# Side-chain substitutions in a minibinder against a bacterial four-helix bundle protein

Target, a bacterial four-helix bundle protein (possibly a single domain of it): MTIKSYKDLVVWQKGMDLVEMVYQVTKSFPKEELYGLTNQIRRAVVSIPSNIAEGHARHSTAEYRNFLSIARGSLAEVETQLLIAERLKYIEQQQLTEILSVQTEVNKMVNALINKLAPTPPYLSVPRP

Starting minibinder, 63 residues: MKLTNEQALELLGELVLDYVRRMRARPQAEAEGAGLTPEDIKRIDDAIFADFDRKAEAVLAAQ

A model of the two together, with the target as the first chain:
Amino acid sequence: MTIKSYKDLVVWQKGMDLVEMVYQVTKSFPKEELYGLTNQIRRAVVSIPSNIAEGHARHSTAEYRNFLSIARGSLAEVETQLLIAERLKYIEQQQLTEILSVQTEVNKMVNALINKLAPTPPYLSVPRP
Amino acid sequence: MKLTNEQALELLGELVLDYVRRMRARPQAEAEGAGLTPEDIKRIDDAIFADFDRKAEAVLAAQ
């Protein structure tokens, strides 16, 4: 296959892995969470590969970086929601560790891309959490 | 019909891309000028996600 697309990006592939992992663990969440935490975390995790794909399809690096910033926000939301789920005993610590390992890997890749795409003068560019 | 893990991930990826297209095609800030309230926009967004969520559940259940 010689066609290059966002599907060939490791960051997108890992983002899709994260979606699957979240869907698998949220199957066992209490039904009371269906329109609460389950819905919220599923929306957040889907946003990650969605914004990576959308940014990659854009014509300008400024647009690409903006979509990656949105994905980064969603990565933080997923992390927080997974920590909440573990505190509520919806998932076990082993499950949390496994999913957060992938989330951290994707977060590192997204941050690296954002930094490479930044047009800001170096003395003002300070990575934000 | 039973799906392999690879088939399920491929279909899930296609569902994510379809979701992206539908979210891009829906009314935006300009729709507020056309009489859509923030609640109307939220209802449209919720419907698009609910359709995606239902299909994603079906794909993963078929594994």

The site is largely helical. Binder helix 1 runs past target Y6, K7, M16, E20, V46, S50 and E54, while helix 2 lies against target Y23, R42, R43 and V46. All structures and effects come from comparing computed models of the complex, and none is measured. Each round modifies the parent, meaning the best design up to that point.

## Round 1: F52Y and E57D

Both substitutions fall in binder helix 2, where F52 rests on target V46, and E57 lies against target Y23 and forms a salt bridge with target R42. The pair is predicted to impair binding, and the parent is kept. The variant has no reliable placement on the target. The shorter aspartate may reach R42 poorly, or the added hydroxyl may suit its nonpolar surroundings badly, but the two effects cannot be separated.

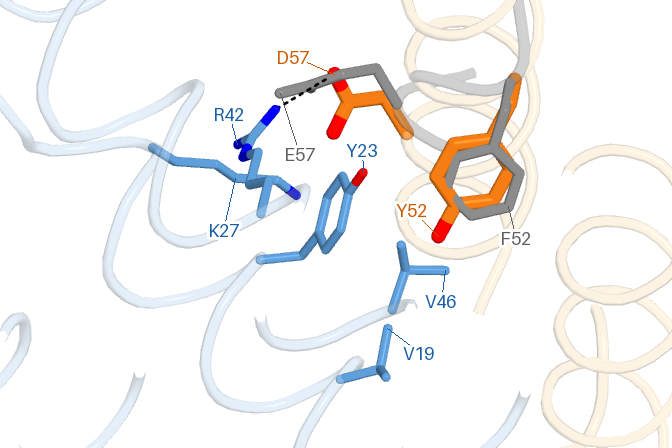
F52Y and E57D near target Y23, R42 and V46, with old side chains in gray, new ones in orange and target residues in blue. Here and below, any dashes link polar atoms that lie close in one sampled model; the text goes by what most predictions agree on, which may be fewer bonds.

## Round 2: V20A

Binder V20, in helix 1, packs against target S50. Trimming it to alanine is predicted to strengthen binding, and V20A is carried forward. A20 still touches S50, so a methyl group appears sufficient here. Alanine also favors helices more than the β-branched valine does, which may contribute.

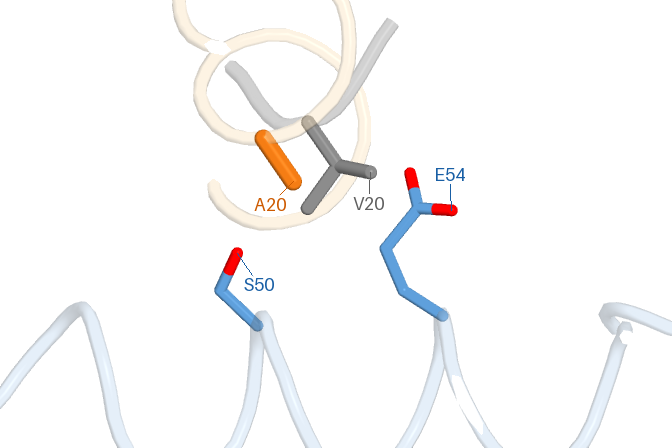
V20A beside target S50 and E54.

## Round 3: F52Y and A56L

Binder F52, on target V46, again becomes tyrosine, while A56, a turn further along and against target Y23, becomes leucine. This combination is predicted to be severely damaging and is discarded. No dependable complex emerges. Leucine could crowd Y23, although the accompanying F52Y prevents assigning the loss to either position.

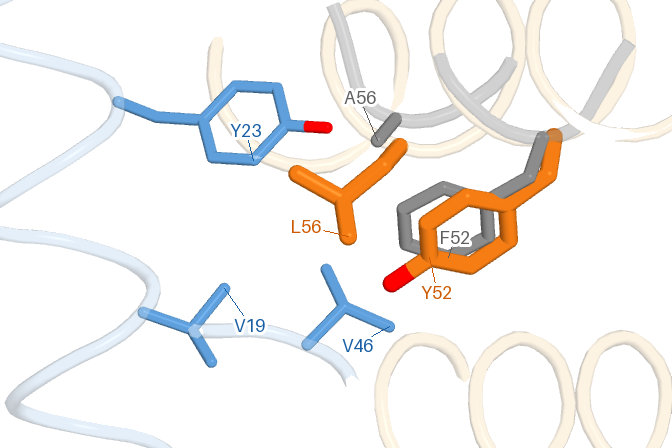
F52Y and A56L with target V19, Y23 and V46.

## Round 4: E14Q and V16A

In binder helix 1, E14 only grazes target K7 in this parent, whereas V16 sits among target M16, P49 and S50. The double variant comes out far behind in the prediction and is dropped. Its position on the target is uncertain. A charge and some nonpolar bulk are removed together, so this round alone cannot say which matters.

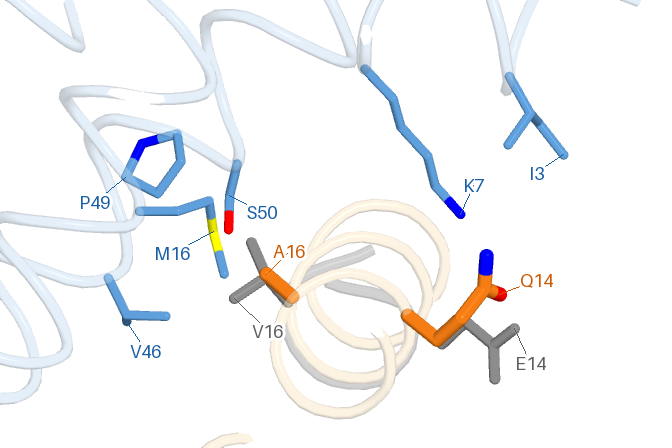
E14Q and V16A with target K7, M16, P49 and S50.

## Round 5: R21Y

Binder R21, in helix 1, makes marginal contact with target E54. Tyrosine in its place is expected to enhance affinity, and R21Y joins V20A in the parent. Y21 has no persistent partner on the target, so the contacts do not explain the gain.

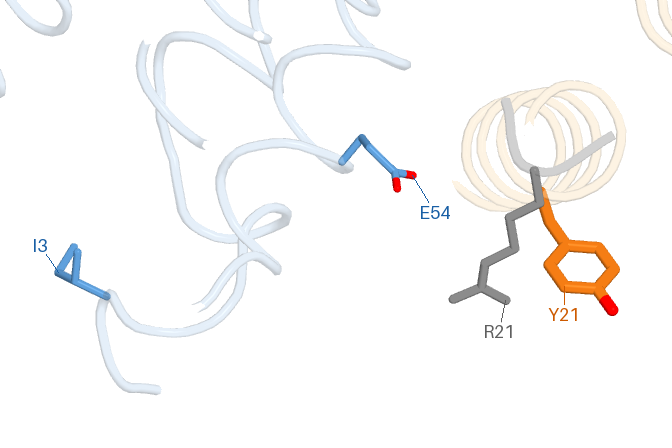
R21Y near target I3 and E54.

## Round 6: V16A

Binder V16, packed against target M16, P49 and S50, is now shortened on its own. The substitution is predicted to weaken binding sharply, and valine stays. The model again fails to settle on a pose, showing that V16A could by itself account for round 4. Valine probably fills a hollow that alanine leaves partly empty.

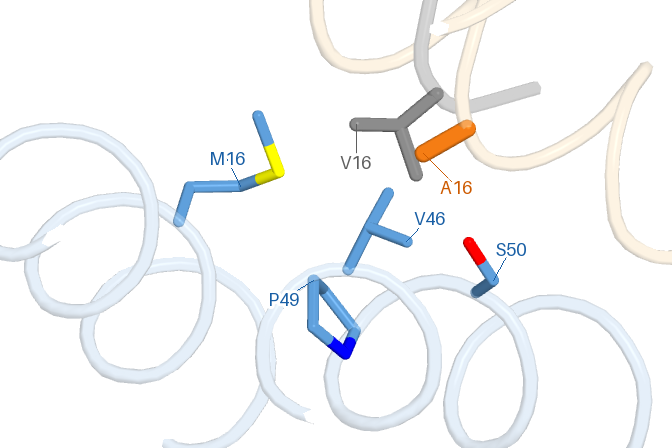
V16A among target M16, V46, P49 and S50.

## Round 7: A56G

The methyl group of binder A56 rests on target Y23. Removing it is predicted to impair binding, so alanine is retained. G56 makes no lasting contact with the target. The likely costs are lost packing on the ring and a more flexible helix 2.

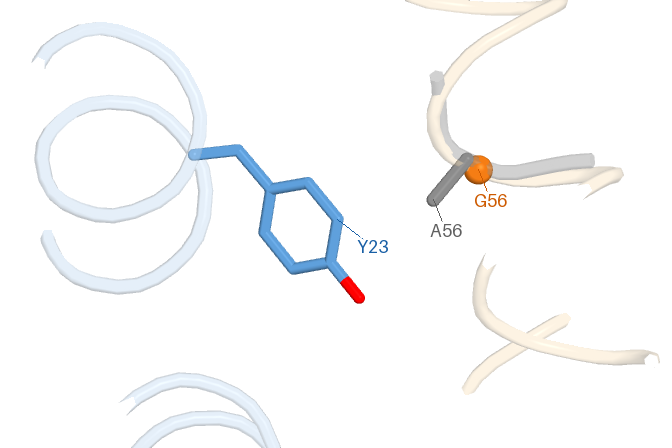
A56G next to target Y23.

## Round 8: E10K

Binder E10, in helix 1, forms a salt bridge with target K7. Reversing its charge is predicted to be tolerated, with no clear gain, and the parent stands. K10 has no steady contact with the target. The ion pair seems to contribute little, as is common where charges remain exposed to water.

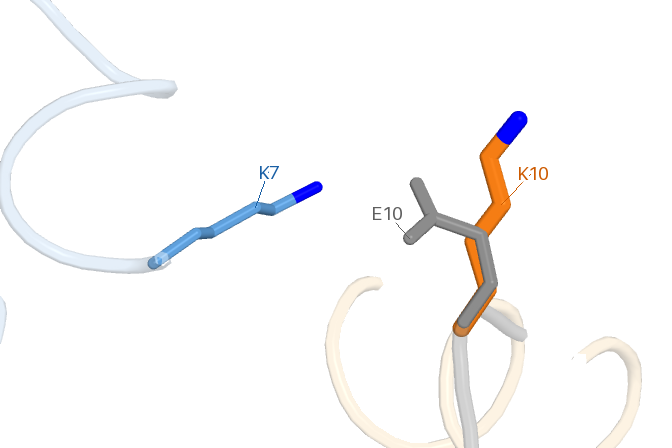
E10K near target K7.

## Round 9: Y19F

Binder Y19, in helix 1, lies on target V46, and phenylalanine removes only its hydroxyl. The change is expected to reduce affinity and is not adopted. F19 still packs on V46, so the contacts leave the loss unexplained, beyond suggesting that the hydroxyl has some role.

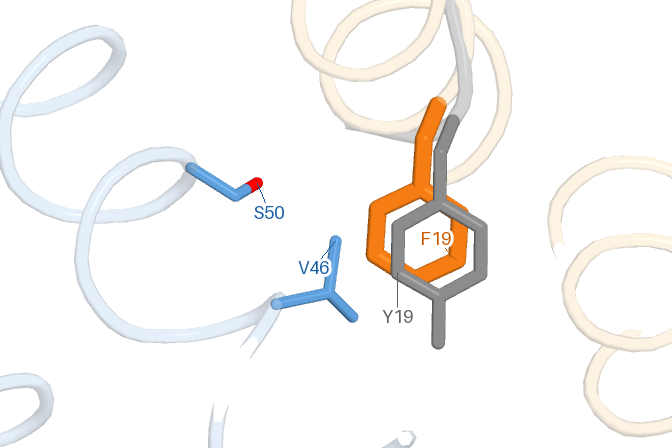
Y19F with target V46 and S50.

## Round 10: D53W

Binder D53, in helix 2, packs against and hydrogen-bonds to target Y23 while forming a salt bridge with target R42. Tryptophan here is predicted to be highly damaging, and aspartate remains. The variant cannot be placed with confidence. A bulky, neutral indole cannot pair with arginine as a carboxylate does, and it may also be too large.

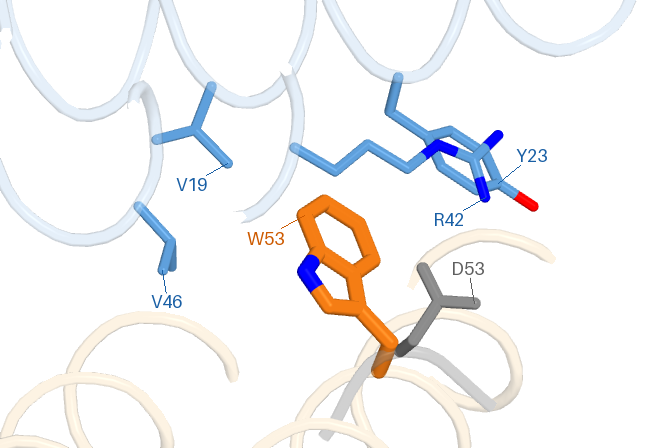
D53W with target V19, Y23, R42 and V46.

## Round 11: E14V and P27R

In this parent, binder E14 forms a salt bridge with target K7, and P27, late in helix 1, has no regular contact with the target. The pair is predicted to improve binding greatly, and both substitutions are carried forward.

V14 makes no steady contact, and R27 only brushes target E54 and F67. New packing appears elsewhere: binder L12 on target V19, binder L17 on target W12, and binder Y19 on target S50. Helix 1 thus seems to seat more fully. Replacing a proline may regularize the helix, but neither substitution is tested alone, so neither can take the credit.

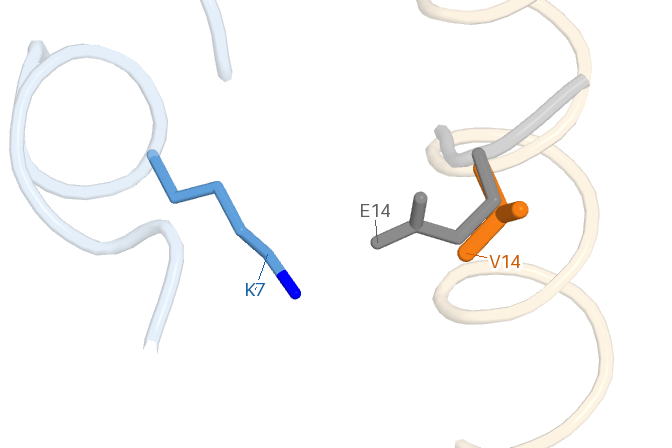
E14V near target K7.

## Round 12: L17M and F49P

Binder L17, in helix 1, contacts target Y6 and W12, while F49, in helix 2, spans target R42, R43 and V46. The variant falls far behind in the prediction and is set aside.

M17 keeps Y6 and trades W12 for target A53, and P49 retains only R43. Binder D53 gains a salt bridge to target R43, but binder L12, V16 and Y19 lose target V19, P49 and S50, respectively. Proline removes a broad ring and can distort a helix, making it the likelier cause, though this pair cannot establish that.

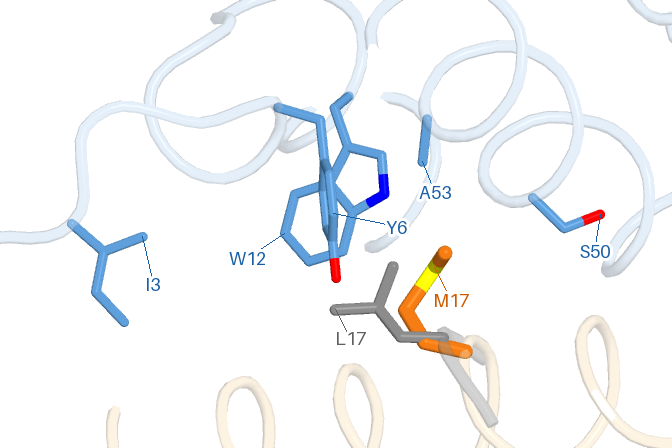
L17M with target Y6, W12, S50 and A53.

## Round 13: D53I

Binder D53, the polar partner of target Y23 and R42, is replaced by isoleucine. This is predicted to weaken binding drastically, and the parent is unchanged. No trustworthy pose is found. Since isoleucine is much smaller than tryptophan yet also fares badly, the lost hydrogen bond and salt bridge offer a better common explanation than bulk.

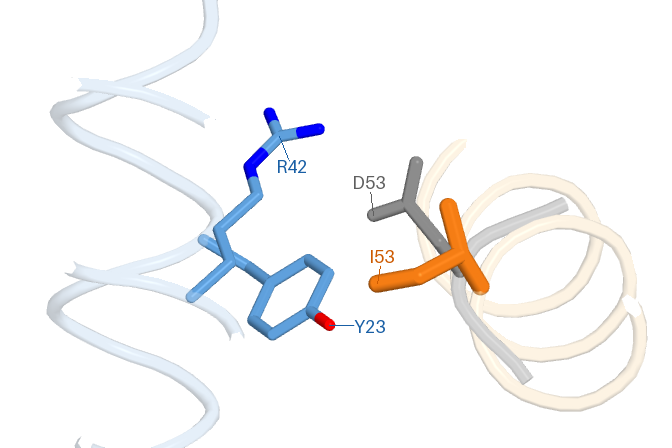
D53I facing target Y23 and R42.

## Round 14: L17M

Binder L17, against target Y6 and W12, becomes methionine with no other change. The substitution is predicted to be tolerated but no better, so leucine stays. M17 keeps both aromatic partners and also reaches target A53, suggesting that a flexible nonpolar chain can stand in for leucine. This points to F49P as the main source of the loss in round 12.

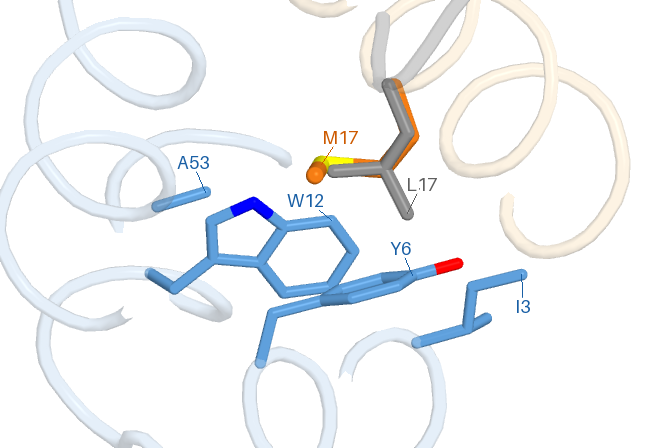
L17M among target I3, Y6, W12 and A53.

## Round 15: F52E

The ring of binder F52 now packs against both Y23 and V46 of the target. Glutamate is expected to reduce affinity markedly and is rejected. The model finds no convincing arrangement for the complex. The substitution probably sacrifices hydrophobic packing while forcing a charge against a nonpolar surface.

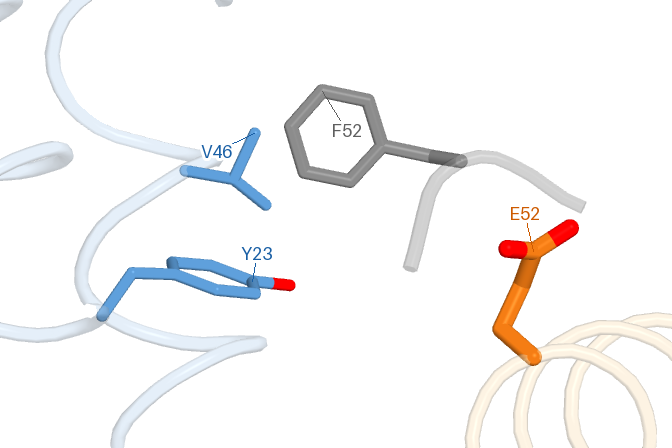
F52E with target Y23 and V46, the variant laid onto the parent's pose.

## Round 16: L12I and R27H

Binder L12 lies across target M16, V19 and E20, and binder R27 lightly touches target E54 and F67. Together the substitutions are predicted to impair binding severely, and neither is kept.

I12 holds only M16, and H27 has no stable contact. Binder L17 and Y19 lose target W12 and S50, and binder Q63 loses its hydrogen bond to target Q24. Much of the packing gained in round 11 is undone, whether through isoleucine's different branching, the loss of arginine, or both.

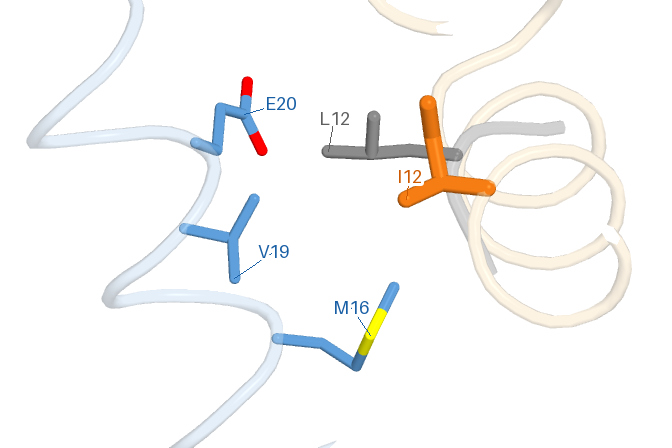
L12I with target M16, V19 and E20.

## Round 17: F52M

Binder F52, between target Y23 and V46, is exchanged for methionine. The variant comes out behind in the prediction, though by less than F52E, and phenylalanine remains. M52 keeps V46 but loses Y23. Nonpolar character seems to supply part of what this position needs, with the flat ring required to cover both partners.

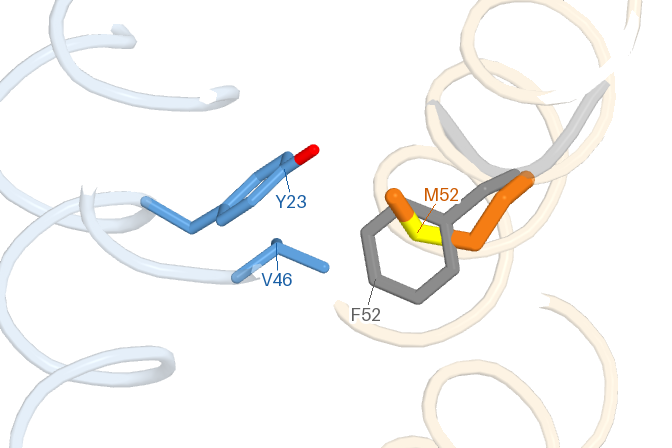
F52M beside target Y23 and V46.

## Round 18: L17Y

Binder L17, on target Y6 and W12, is enlarged to tyrosine. This is predicted to weaken binding and is not taken up. Y17 touches only Y6, and binder L12 loses target V19. Given that methionine is tolerated, the rigid, larger ring probably fits poorly and shifts helix 1.

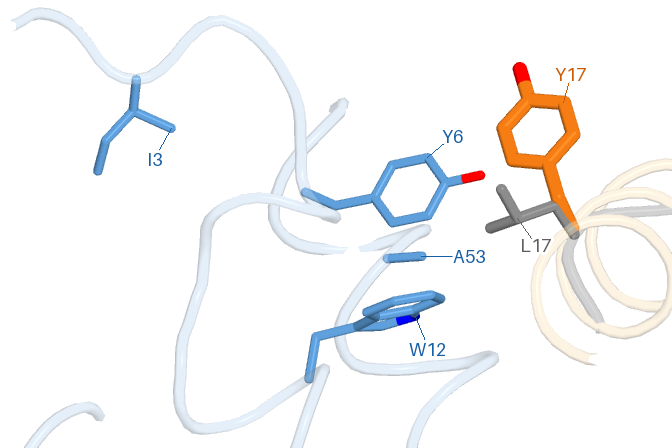
L17Y among target I3, Y6, W12 and A53.

## Round 19: G13I

Binder G13, in helix 1, makes only glancing contact with target W12 and M16. Isoleucine is predicted to be damaging, and glycine is retained. I13 does pack against both residues, but binder L17 loses target W12. The added bulk may hold the helix away, so that new local contact comes at a neighbor's expense.

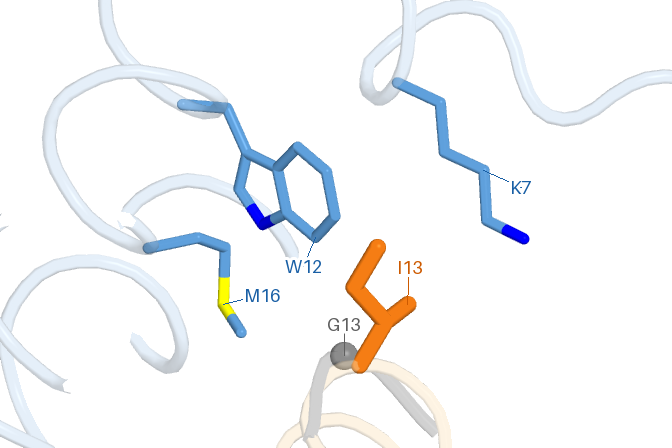
G13I with target K7, W12 and M16.

## The final design

The best design is the round 11 variant, carrying E14V, V20A, R21Y and P27R. It has a confidently modelled interface and is predicted to bind far better than the starting minibinder.

Final sequence: MKLTNEQALELLGVLVLDYAYRMRARRQAEAEGAGLTPEDIKRIDDAIFADFDRKAEAVLAAQ

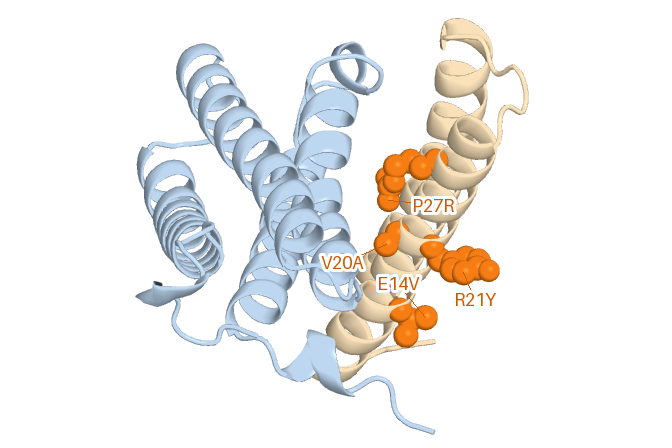
The final complex, with the target in pale blue, the binder in pale orange and side chains that differ from the start as orange spheres.

## What the predictions favor against this target

On binder helix 1, the predictions favor closely fitted, mostly nonpolar side chains. V16 fills the space by target M16, P49 and S50, leucine or methionine at 17 meets target Y6 and W12, and tyrosine is preferred to phenylalanine at 19, over target V46. Small residues suit positions 13 and 20. L12 covers target M16, V19 and E20, though it is changed only in a pair. Y21 and the V14/R27 combination are predicted to be advantageous despite little direct contact.

On helix 2, the models favor aspartate at 53 for target Y23 and R42, phenylalanine at 52 across target Y23 and V46, and alanine at 56. F49 appears important against target R42, R43 and V46. Binder R24, D46 and E57 form salt bridges with target E54, R43 and R42, respectively, but their individual value is untested. The salt bridges to target K7 appear dispensable.

The predictions argue against shrinking binder 16 or 56, adding bulk at 13, and placing tyrosine at 17, proline at 49, a negative charge at 52 or a hydrophobic side chain at 53.